# Sequence changes in a minibinder against a Uma2 family endonuclease

The target is a bacterial Uma2 family endonuclease.

Target sequence: METMPALKTKMKMTAVDFYNLPNHGGHHELVKGEIVPMSPAGTQHGKIAMRIGAFMWRYVEEHNLGEVYAAETGFTIEEDPDTVRAPDAAFVARDRIPAEGEPAGFWKIAPDLVVEVVSPFDQIGDVQAKITEYLQAGVRLVWLVEPQTRTVTVYKSLDDVRILLREDTLDGGKVLPGFTLPLANLFR

Starting binder sequence: MTEEEQEEWDAARITANALYAAINLLKIRGHGNKKLAKKLIKEFKEMLEILEKRAEELAEKMR

Predicted starting complex, target first:
């Protein structure tokens, strides 16, 4: 990881170059060919990210809908220059997963559902830019989870957005049919 | 941070997200009146700068 700053100052990095770094570029993302550090997760972030991932995974497995991927899984969502994002959770529908399984390394795919769990120290503008990237890449549903406010913002598209409060129930819409999660259960 | 500051922070974060959604809505669906859409986007971005700065200031108190 200590060699990454020198690489960053010299050239735009590809997803392949990024994956070939020590620890596969761990704790970093690639944004339009530039290495960007990820903030360390706090305990609240980790707890909520684990919970929502577990609720998703349980449902997806029970109904054989596809696969759920945990944090630090890299998805190449834009190329030339390359962008690799590592959402806190992701769902990919069964019919999009190759019969031979997921590729080694970062996957060149926009997941069907992406979950981002934010901390109070994340810059709101940076979070919004990331959401725009996901949706423009073809992600069908984004859940922006903010534990500190106990809210979930649901993006079906950039112009189809709903802010859910503690009393509301998160549903999977067409992407996770039948999935529901009362926010009181998520933020308990 | 005080209870009032926590409520202010919550409101700033939620409002900022709503303003980003409104800006995107105007960019995508504001074609019927481009002058109004551009004006509103500009004003909302100015409001976002205020909200984001205040949210950042309050977040510093959480350390």
């Amino acid at each position: 990881m200590e060699t990454m700053p020198a690489l960053k100052t010299k050239m735009k990095m590809t997803a392949v170059d990024f994956y070939n770094l020590p620890n596969h570029g761990g704790h970093h993302e690639l944004v339009k060919g530039e290495i960007v550090p990820m903030s360390p997760a706090g305990t609240q972030h980790g707890k909520i990210a684990m919970r929502i991932g577990a609720f998703m995974w349980r449902y997806v497995e029970e109904h054989n809908l596809g696969e759920v991927y945990a944090a630090e899984t890299g998805f190449t969502i834009e190329e030339d220059p390359d962008t690799v994002r590592a959402p806190d959770a992701a769902f990919v529908a069964r019919d999009r997963i190759p019969a031979e399984g997921e590729p080694a390394g970062f996957w060149k795919i926009a997941p069907d559902l992406v979950v981002e769990v934010v901390s109070p120290f994340d810059q709101i503008g940076d979070v919004q830019a990331k959401i725009t990237e996901y949706l423009q890449a073809g992600v069908r549903l984004v859940w922006l989870v903010e534990p500190q406010t106990r809210t979930v913002t649901v993006y079906k598209s950039l112009d189809d957005v709903r802010i859910l409060l503690r009393e509301d129930t998160l549903d999977g819409g067409k992407v996770l049919p039948g999935f529901t999660l009362p926010l009181a259960n998520l933020f308990r | 941070m005080t209870e009032e500051e926590q409520e202010e922070w919550d409101a700033a974060r939620i409002t900022a997200n709503a303003l980003y959604a409104a800006i995107n809505l105007l960019k995508i669906r504001g074609h019927g009146n481009k002058k109004l859409a551009k004006k509103l986007i500009k004003e909302f971005k100015e409001m976002l700068e205020i909200l984001e700065k205040r949210a950042e200031e309050l977040a510093e108190k959480m350390r």

All structures here are computed, and the effect of each change is judged from a prediction of the interface rather than measured.

## Round 1: A16Q

A16, on the binder's first helix, rests against the target's I124 and is changed to glutamine. The result is expected to be a stronger binder than the start, and it becomes the parent sequence. Q16 still touches I124, while binder R13 gains a contact with target T149 and binder E52 leaves I124. The longer side chain may cover the isoleucine better than a methyl group can.

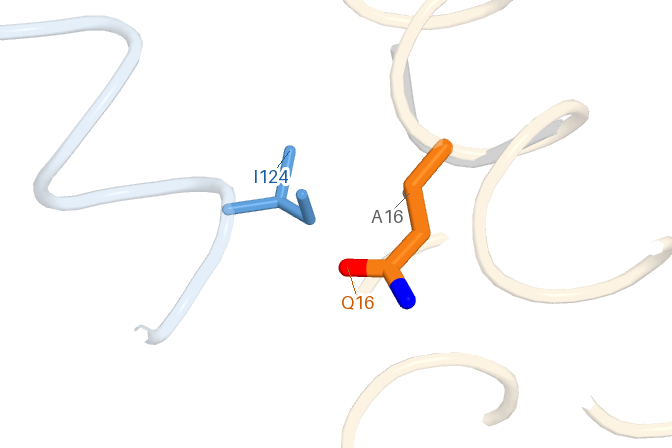
A16Q beside target I124, with the old side chain in gray, the new one in orange and the target in blue. Here and below, any dashes link polar atoms that lie close in one sampled model; only those that persist from model to model count as bonds in the text.

## Round 2: N24D

Further along the first helix, N24 lies against L158 in a target loop. Changing it to aspartate gives a predicted loss, so N24 stays. D24 keeps the contact, and binder E52 now meets target Q123. A negative charge is probably a poor neighbour for both the leucine and the target's adjacent D159.

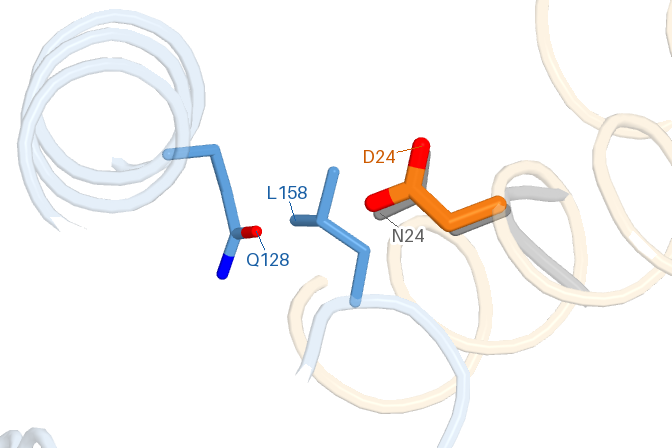
N24D with target Q128 and L158.

## Round 3: R13N

Asparagine replaces R13, a first-helix residue that hydrogen bonds to the target backbone at S119 and D122, forms a salt bridge with target E146, and lies against P120, I124 and T149. The modelled interaction gets much weaker, and the change is dropped. No reliable binding arrangement emerges, so there are no new contacts to interpret. A short, neutral side chain presumably cannot stand in for arginine here.

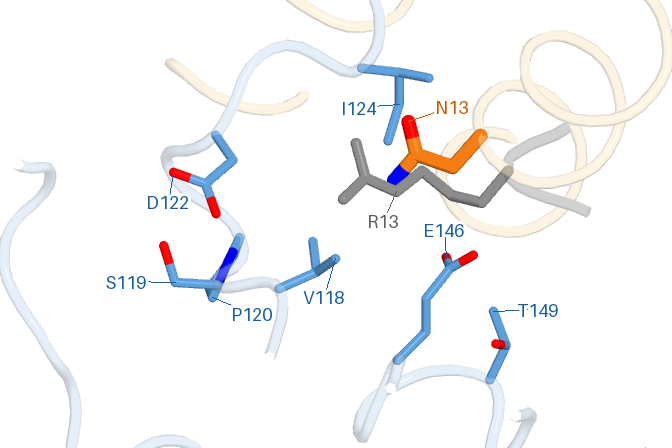
R13N among target S119, P120, D122, I124, E146 and T149.

## Round 4: R29M

R29, late in the first helix, forms a salt bridge with the target's D159. Methionine in its place is predicted to be harmful, and the parent sequence is retained. M29 makes no consistent contact with the target, so the missing charge pair is the likely cause.

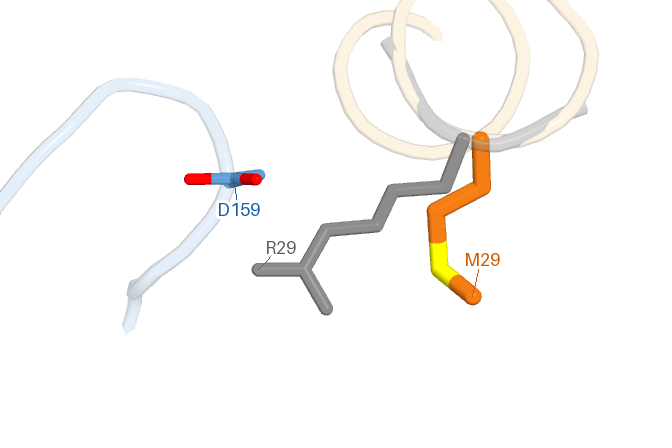
R29M with target D159.

## Round 5: N17L and L25V

Two first-helix residues change together: N17, which hydrogen bonds to target Q128, becomes leucine, and L25, which only grazes target D159, becomes valine. The pair brings a predicted gain, and both enter the parent sequence. L17 trades the hydrogen bond for contact with target I124, V25 settles against D159, and binder I14 loses touch with target T149. Extra nonpolar cover for I124 may help, as may the fit of valine, but neither change can be credited alone.

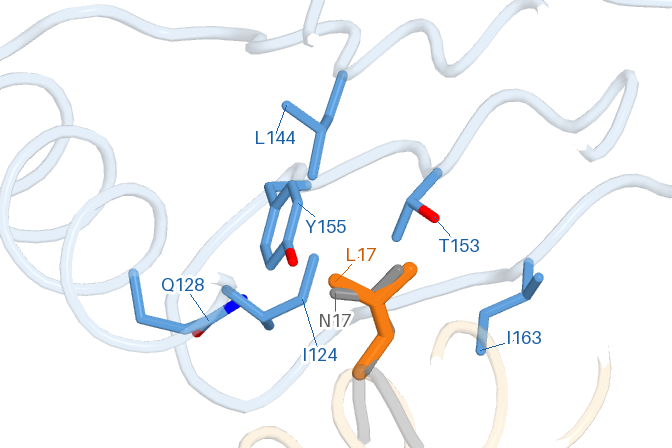
N17L with target I124, Q128, L144, T153, Y155 and I163.

## Round 6: L17H and R63K

Histidine replaces L17, which touches target I124, and lysine replaces the binder's C-terminal R63, which touches target F121. This variant is expected to be a weaker binder and is set aside. H17 contacts the target's I124 and L144 and hydrogen bonds to its E146, K63 stays on F121, and binder I14 regains target T149. Partly burying a polar ring may cost more than the hydrogen bond returns, though the lysine could also be responsible.

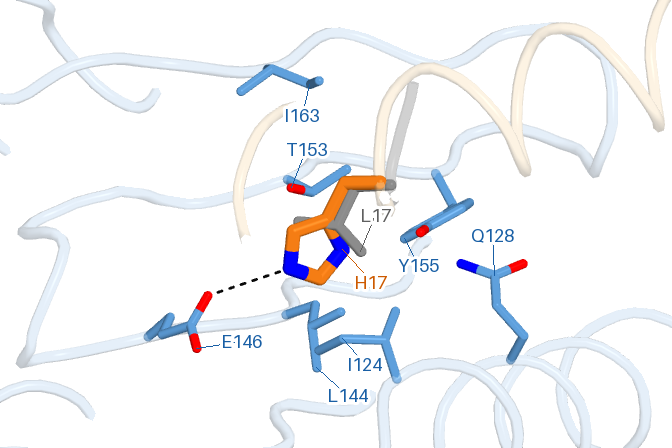
L17H with target residues including I124, L144 and E146.

## Round 7: R29F

The binder's R29, the salt-bridge partner of target D159, becomes phenylalanine. The modelled interaction gets weaker, so arginine remains. The ring lies against D159, and binder I28 loses its contact with target L158. Together with the methionine result, this suggests that nonpolar bulk cannot replace a positive charge opposite the aspartate.

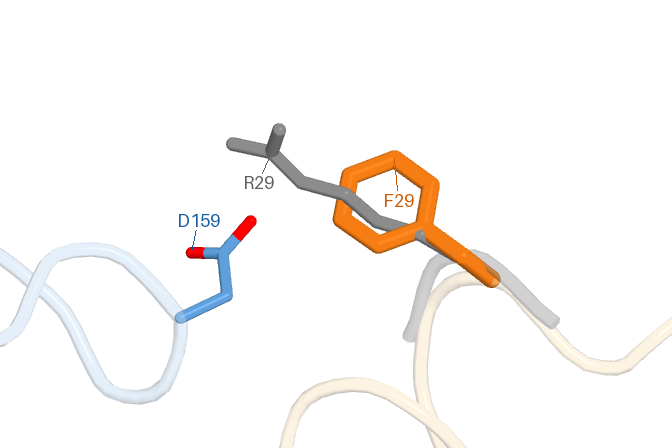
R29F with target D159.

## Round 8: E52L

On the binder's second helix, E52 rests against target Q123 and is changed to leucine. There is a large predicted loss, and the change is discarded. L52 still touches Q123, and hydrogen bonds even appear from binder Q6 to target Q148 and from binder R29 to the backbone of target D159. These contacts do not explain the loss.

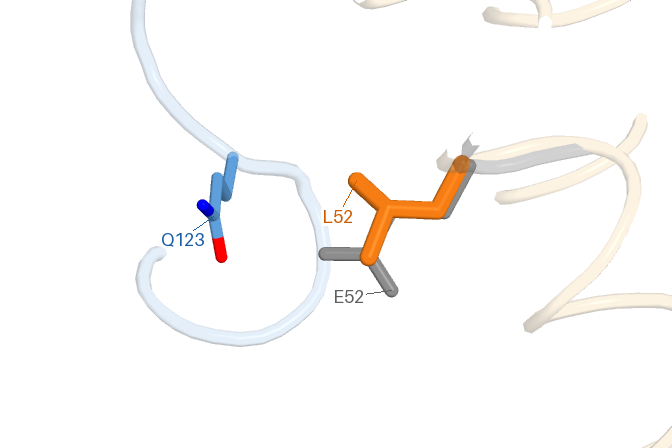
E52L with target Q123.

## Round 9: L17D

Aspartate takes the place of the binder's L17, which sits against target I124. The change is predicted to be harmful, and leucine is kept. D17 gives up that contact and lies close to the target's E146. Repulsion between the carboxylates probably adds to the cost of losing nonpolar packing.

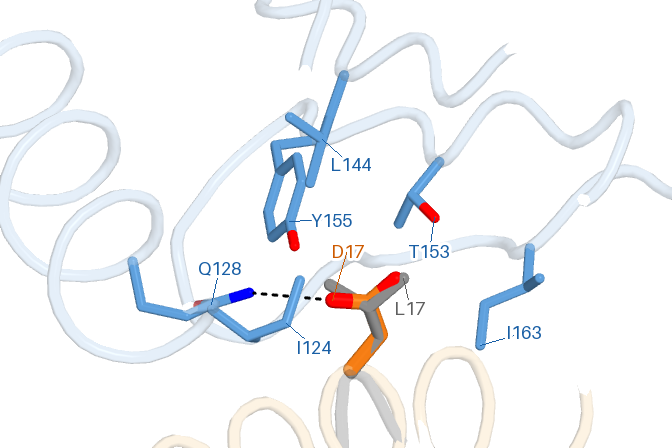
L17D with target I124, Q128, L144, T153, Y155 and I163.

## Round 10: W9F

W9, early in the first helix, lies against the target's P120, Q148 and T149. With phenylalanine there, the modelled interaction gets stronger, and W9F joins the parent sequence. F9 keeps the same partners, while binder Q6 now hydrogen bonds to the side chain and backbone of Q148. On the second helix, A59 gains target P120 and M62 loses target F121. The smaller ring may let neighbouring binder residues sit more closely against the target.

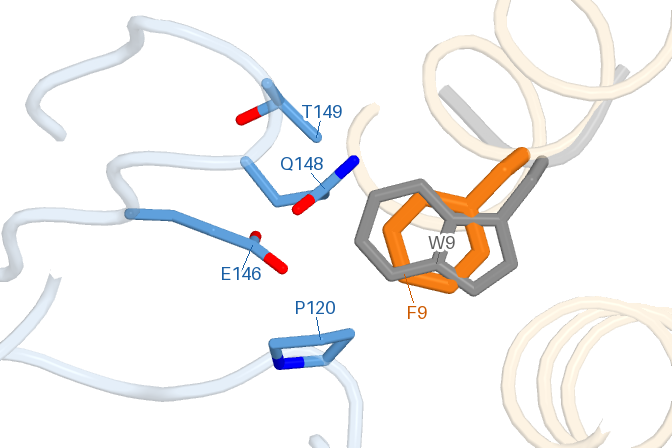
W9F with target P120, E146, Q148 and T149.

## Round 11: R13K

Lysine replaces the binder's R13, which links target E146 to the backbone of the target's S119 and D122. The variant is expected to be a much weaker binder and is not carried forward. K13 touches target I124 and hydrogen bonds to the backbone at P120 and D122, but the salt bridge is gone. Binder Q6 also loses the backbone of target Q148, and binder A59 loses P120. Positive charge alone seems insufficient: arginine's broad guanidinium group can engage the loop and the carboxylate at once, which lysine's amine apparently cannot.

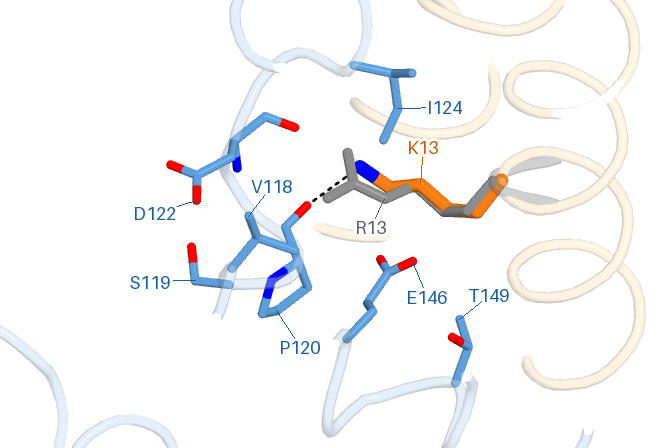
R13K among target S119, P120, D122, I124, E146 and T149.

## Round 12: R13Q and Y20H

The binder's R13, bonded to target E146 and the S119 and D122 backbone, becomes glutamine. On the same helix, Y20, which covers target I124, G125 and Q128, becomes histidine. The outcome is a predicted loss, and neither change is kept. Q13 hydrogen bonds to E146 and touches target I124 and T149 but makes no backbone bonds, while H20 retains only Q128. Both positions give up contacts, so either may contribute.

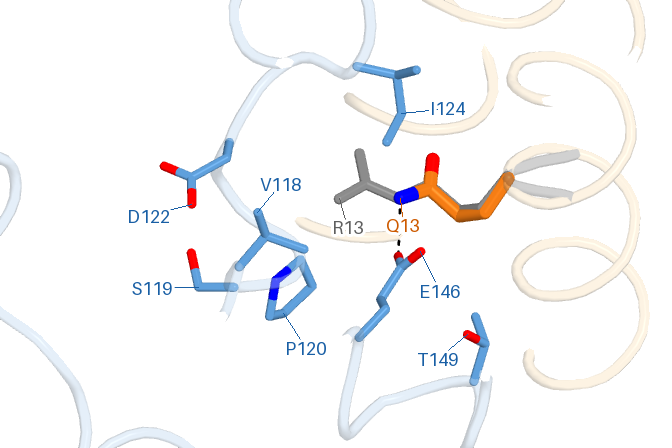
R13Q among target S119, P120, D122, I124, E146 and T149.

## Round 13: L17F

The binder's L17, in contact with target I124, is changed to phenylalanine. The modelled interaction gets weaker, leaving the parent sequence as it is. F17 keeps I124 and also reaches the target's L144 and I163, so lost contacts are not the explanation. The rigid ring may fit this space less comfortably than leucine does.

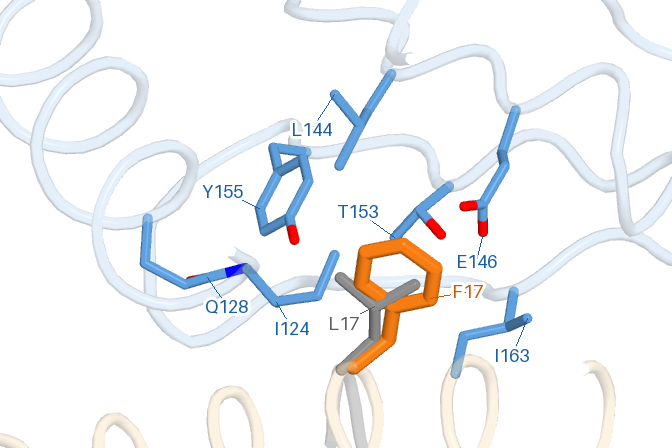
L17F with target residues including I124, L144 and I163.

## Round 14: A21L

A21, on the first helix, touches V161 in a target strand. Leucine here is predicted to be harmless but no improvement, so alanine stays. L21 keeps V161 and extends to target D159. There appears to be room for a larger side chain, but little to gain from placing it against a charged residue.

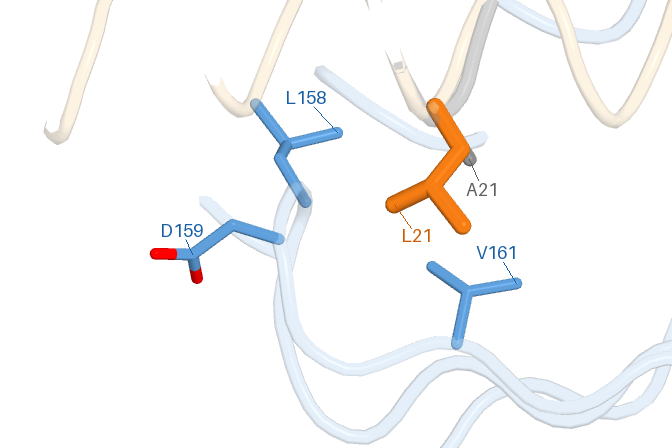
A21L with target L158, D159 and V161.

## Round 15: D10A and E56S

D10, a first-helix residue against target T149, becomes alanine, and E56, a second-helix residue that just brushes target Q123, becomes serine. The modelled interaction is about as strong as before, and the parent sequence is unchanged. A10 still touches T149, and S56 hydrogen bonds to Q123. Binder Q6 adds packing against target Q148, and binder R13 adds a bond to the backbone of target P120. Neither acidic side chain seems essential, although opposing effects could be cancelling.

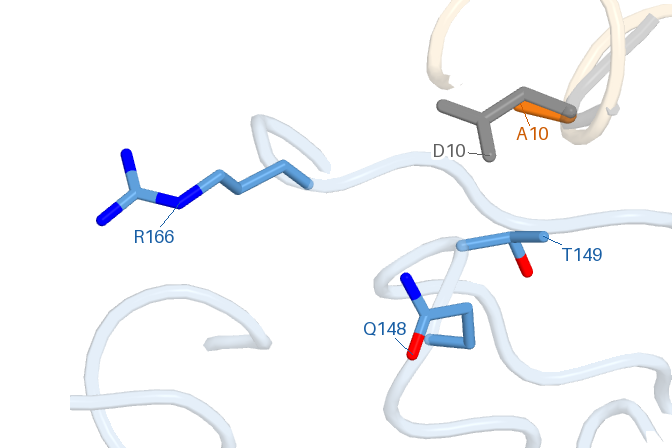
D10A with target Q148, T149 and R166.

## Round 16: R13N

Asparagine again replaces R13, now in a parent sequence carrying F9, L17 and V25, where the arginine still bonds to target E146 and the S119 and D122 backbone. The change is predicted to be very harmful and is rejected. N13 touches only target I124. Binder L17 gains target L144, but the binder's Q6, F9 and I14 lose the target's Q148 backbone, T149 and T151, respectively. The gains made elsewhere evidently do not make up for arginine's reach and charge.

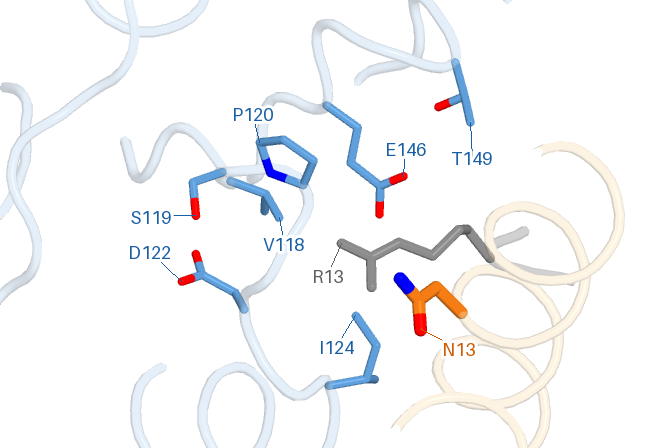
R13N with target V118, S119, P120, D122, I124, E146 and T149.

## Round 17: R13Q and Q16E

Glutamine replaces the binder's R13, the partner of target E146 and the nearby loop backbone, while glutamate replaces Q16, which rests on target I124. A large predicted loss follows, and both changes are dropped. Q13 hydrogen bonds to E146 and touches target I124 and T149, without the salt bridge or backbone bonds. E16 stays on I124, and binder Q6 loses the backbone of target Q148. The predicted loss exceeds that of R13Q with Y20H, perhaps because E16 adds negative charge to a region where the target is already acidic, although Q16E is never tested alone.

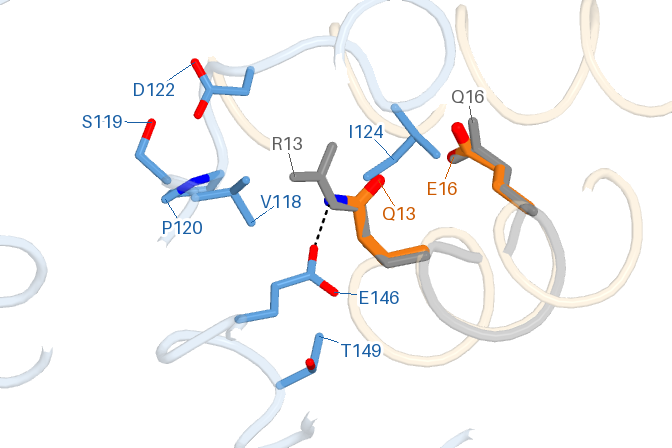
R13Q and Q16E among target S119, P120, D122, I124, E146 and T149.

## The design with W9F, A16Q, N17L and L25V

The best design overall is the parent sequence established in round 10. It is expected to be a much stronger binder than the start, and its interface is predicted with confidence.

Final binder sequence: MTEEEQEEFDAARITQLALYAAINVLKIRGHGNKKLAKKLIKEFKEMLEILEKRAEELAEKMR

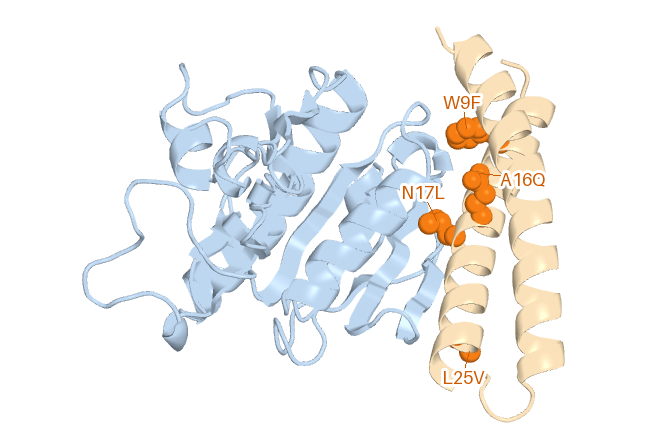
The whole final complex, with the target in pale blue, the binder in pale orange and the side chains that differ from the start as orange spheres.

## What this target wants from a binder

The predictions favor an interface carried mainly by the binder's first helix, above all by arginine at position 13. It pairs with target E146 while bonding to the target backbone at S119 and D122. Every variant without it is predicted to be weaker, even the one with lysine. Arginine is also favored at binder position 29, opposite target D159, over methionine or phenylalanine.

Elsewhere the predictions favor fit over size. Phenylalanine is preferred to tryptophan at binder position 9, against target P120, Q148 and T149. Target I124 is covered by the binder's Q16, L17 and Y20, with glutamine preferred to alanine at 16, and leucine to phenylalanine or aspartate at 17. Support for the binder's Y20 and V25 comes only from paired changes. Binder position 21 tolerates leucine, and D10A and E56S are tolerated together.

The predictions argue against new negative charge at binder positions 17 and 24, and possibly 16. They also strongly favor glutamate over leucine at binder position 52, for reasons the contacts leave open. Added contacts alone are a poor guide on this target, since several variants gain them and are still expected to bind more weakly.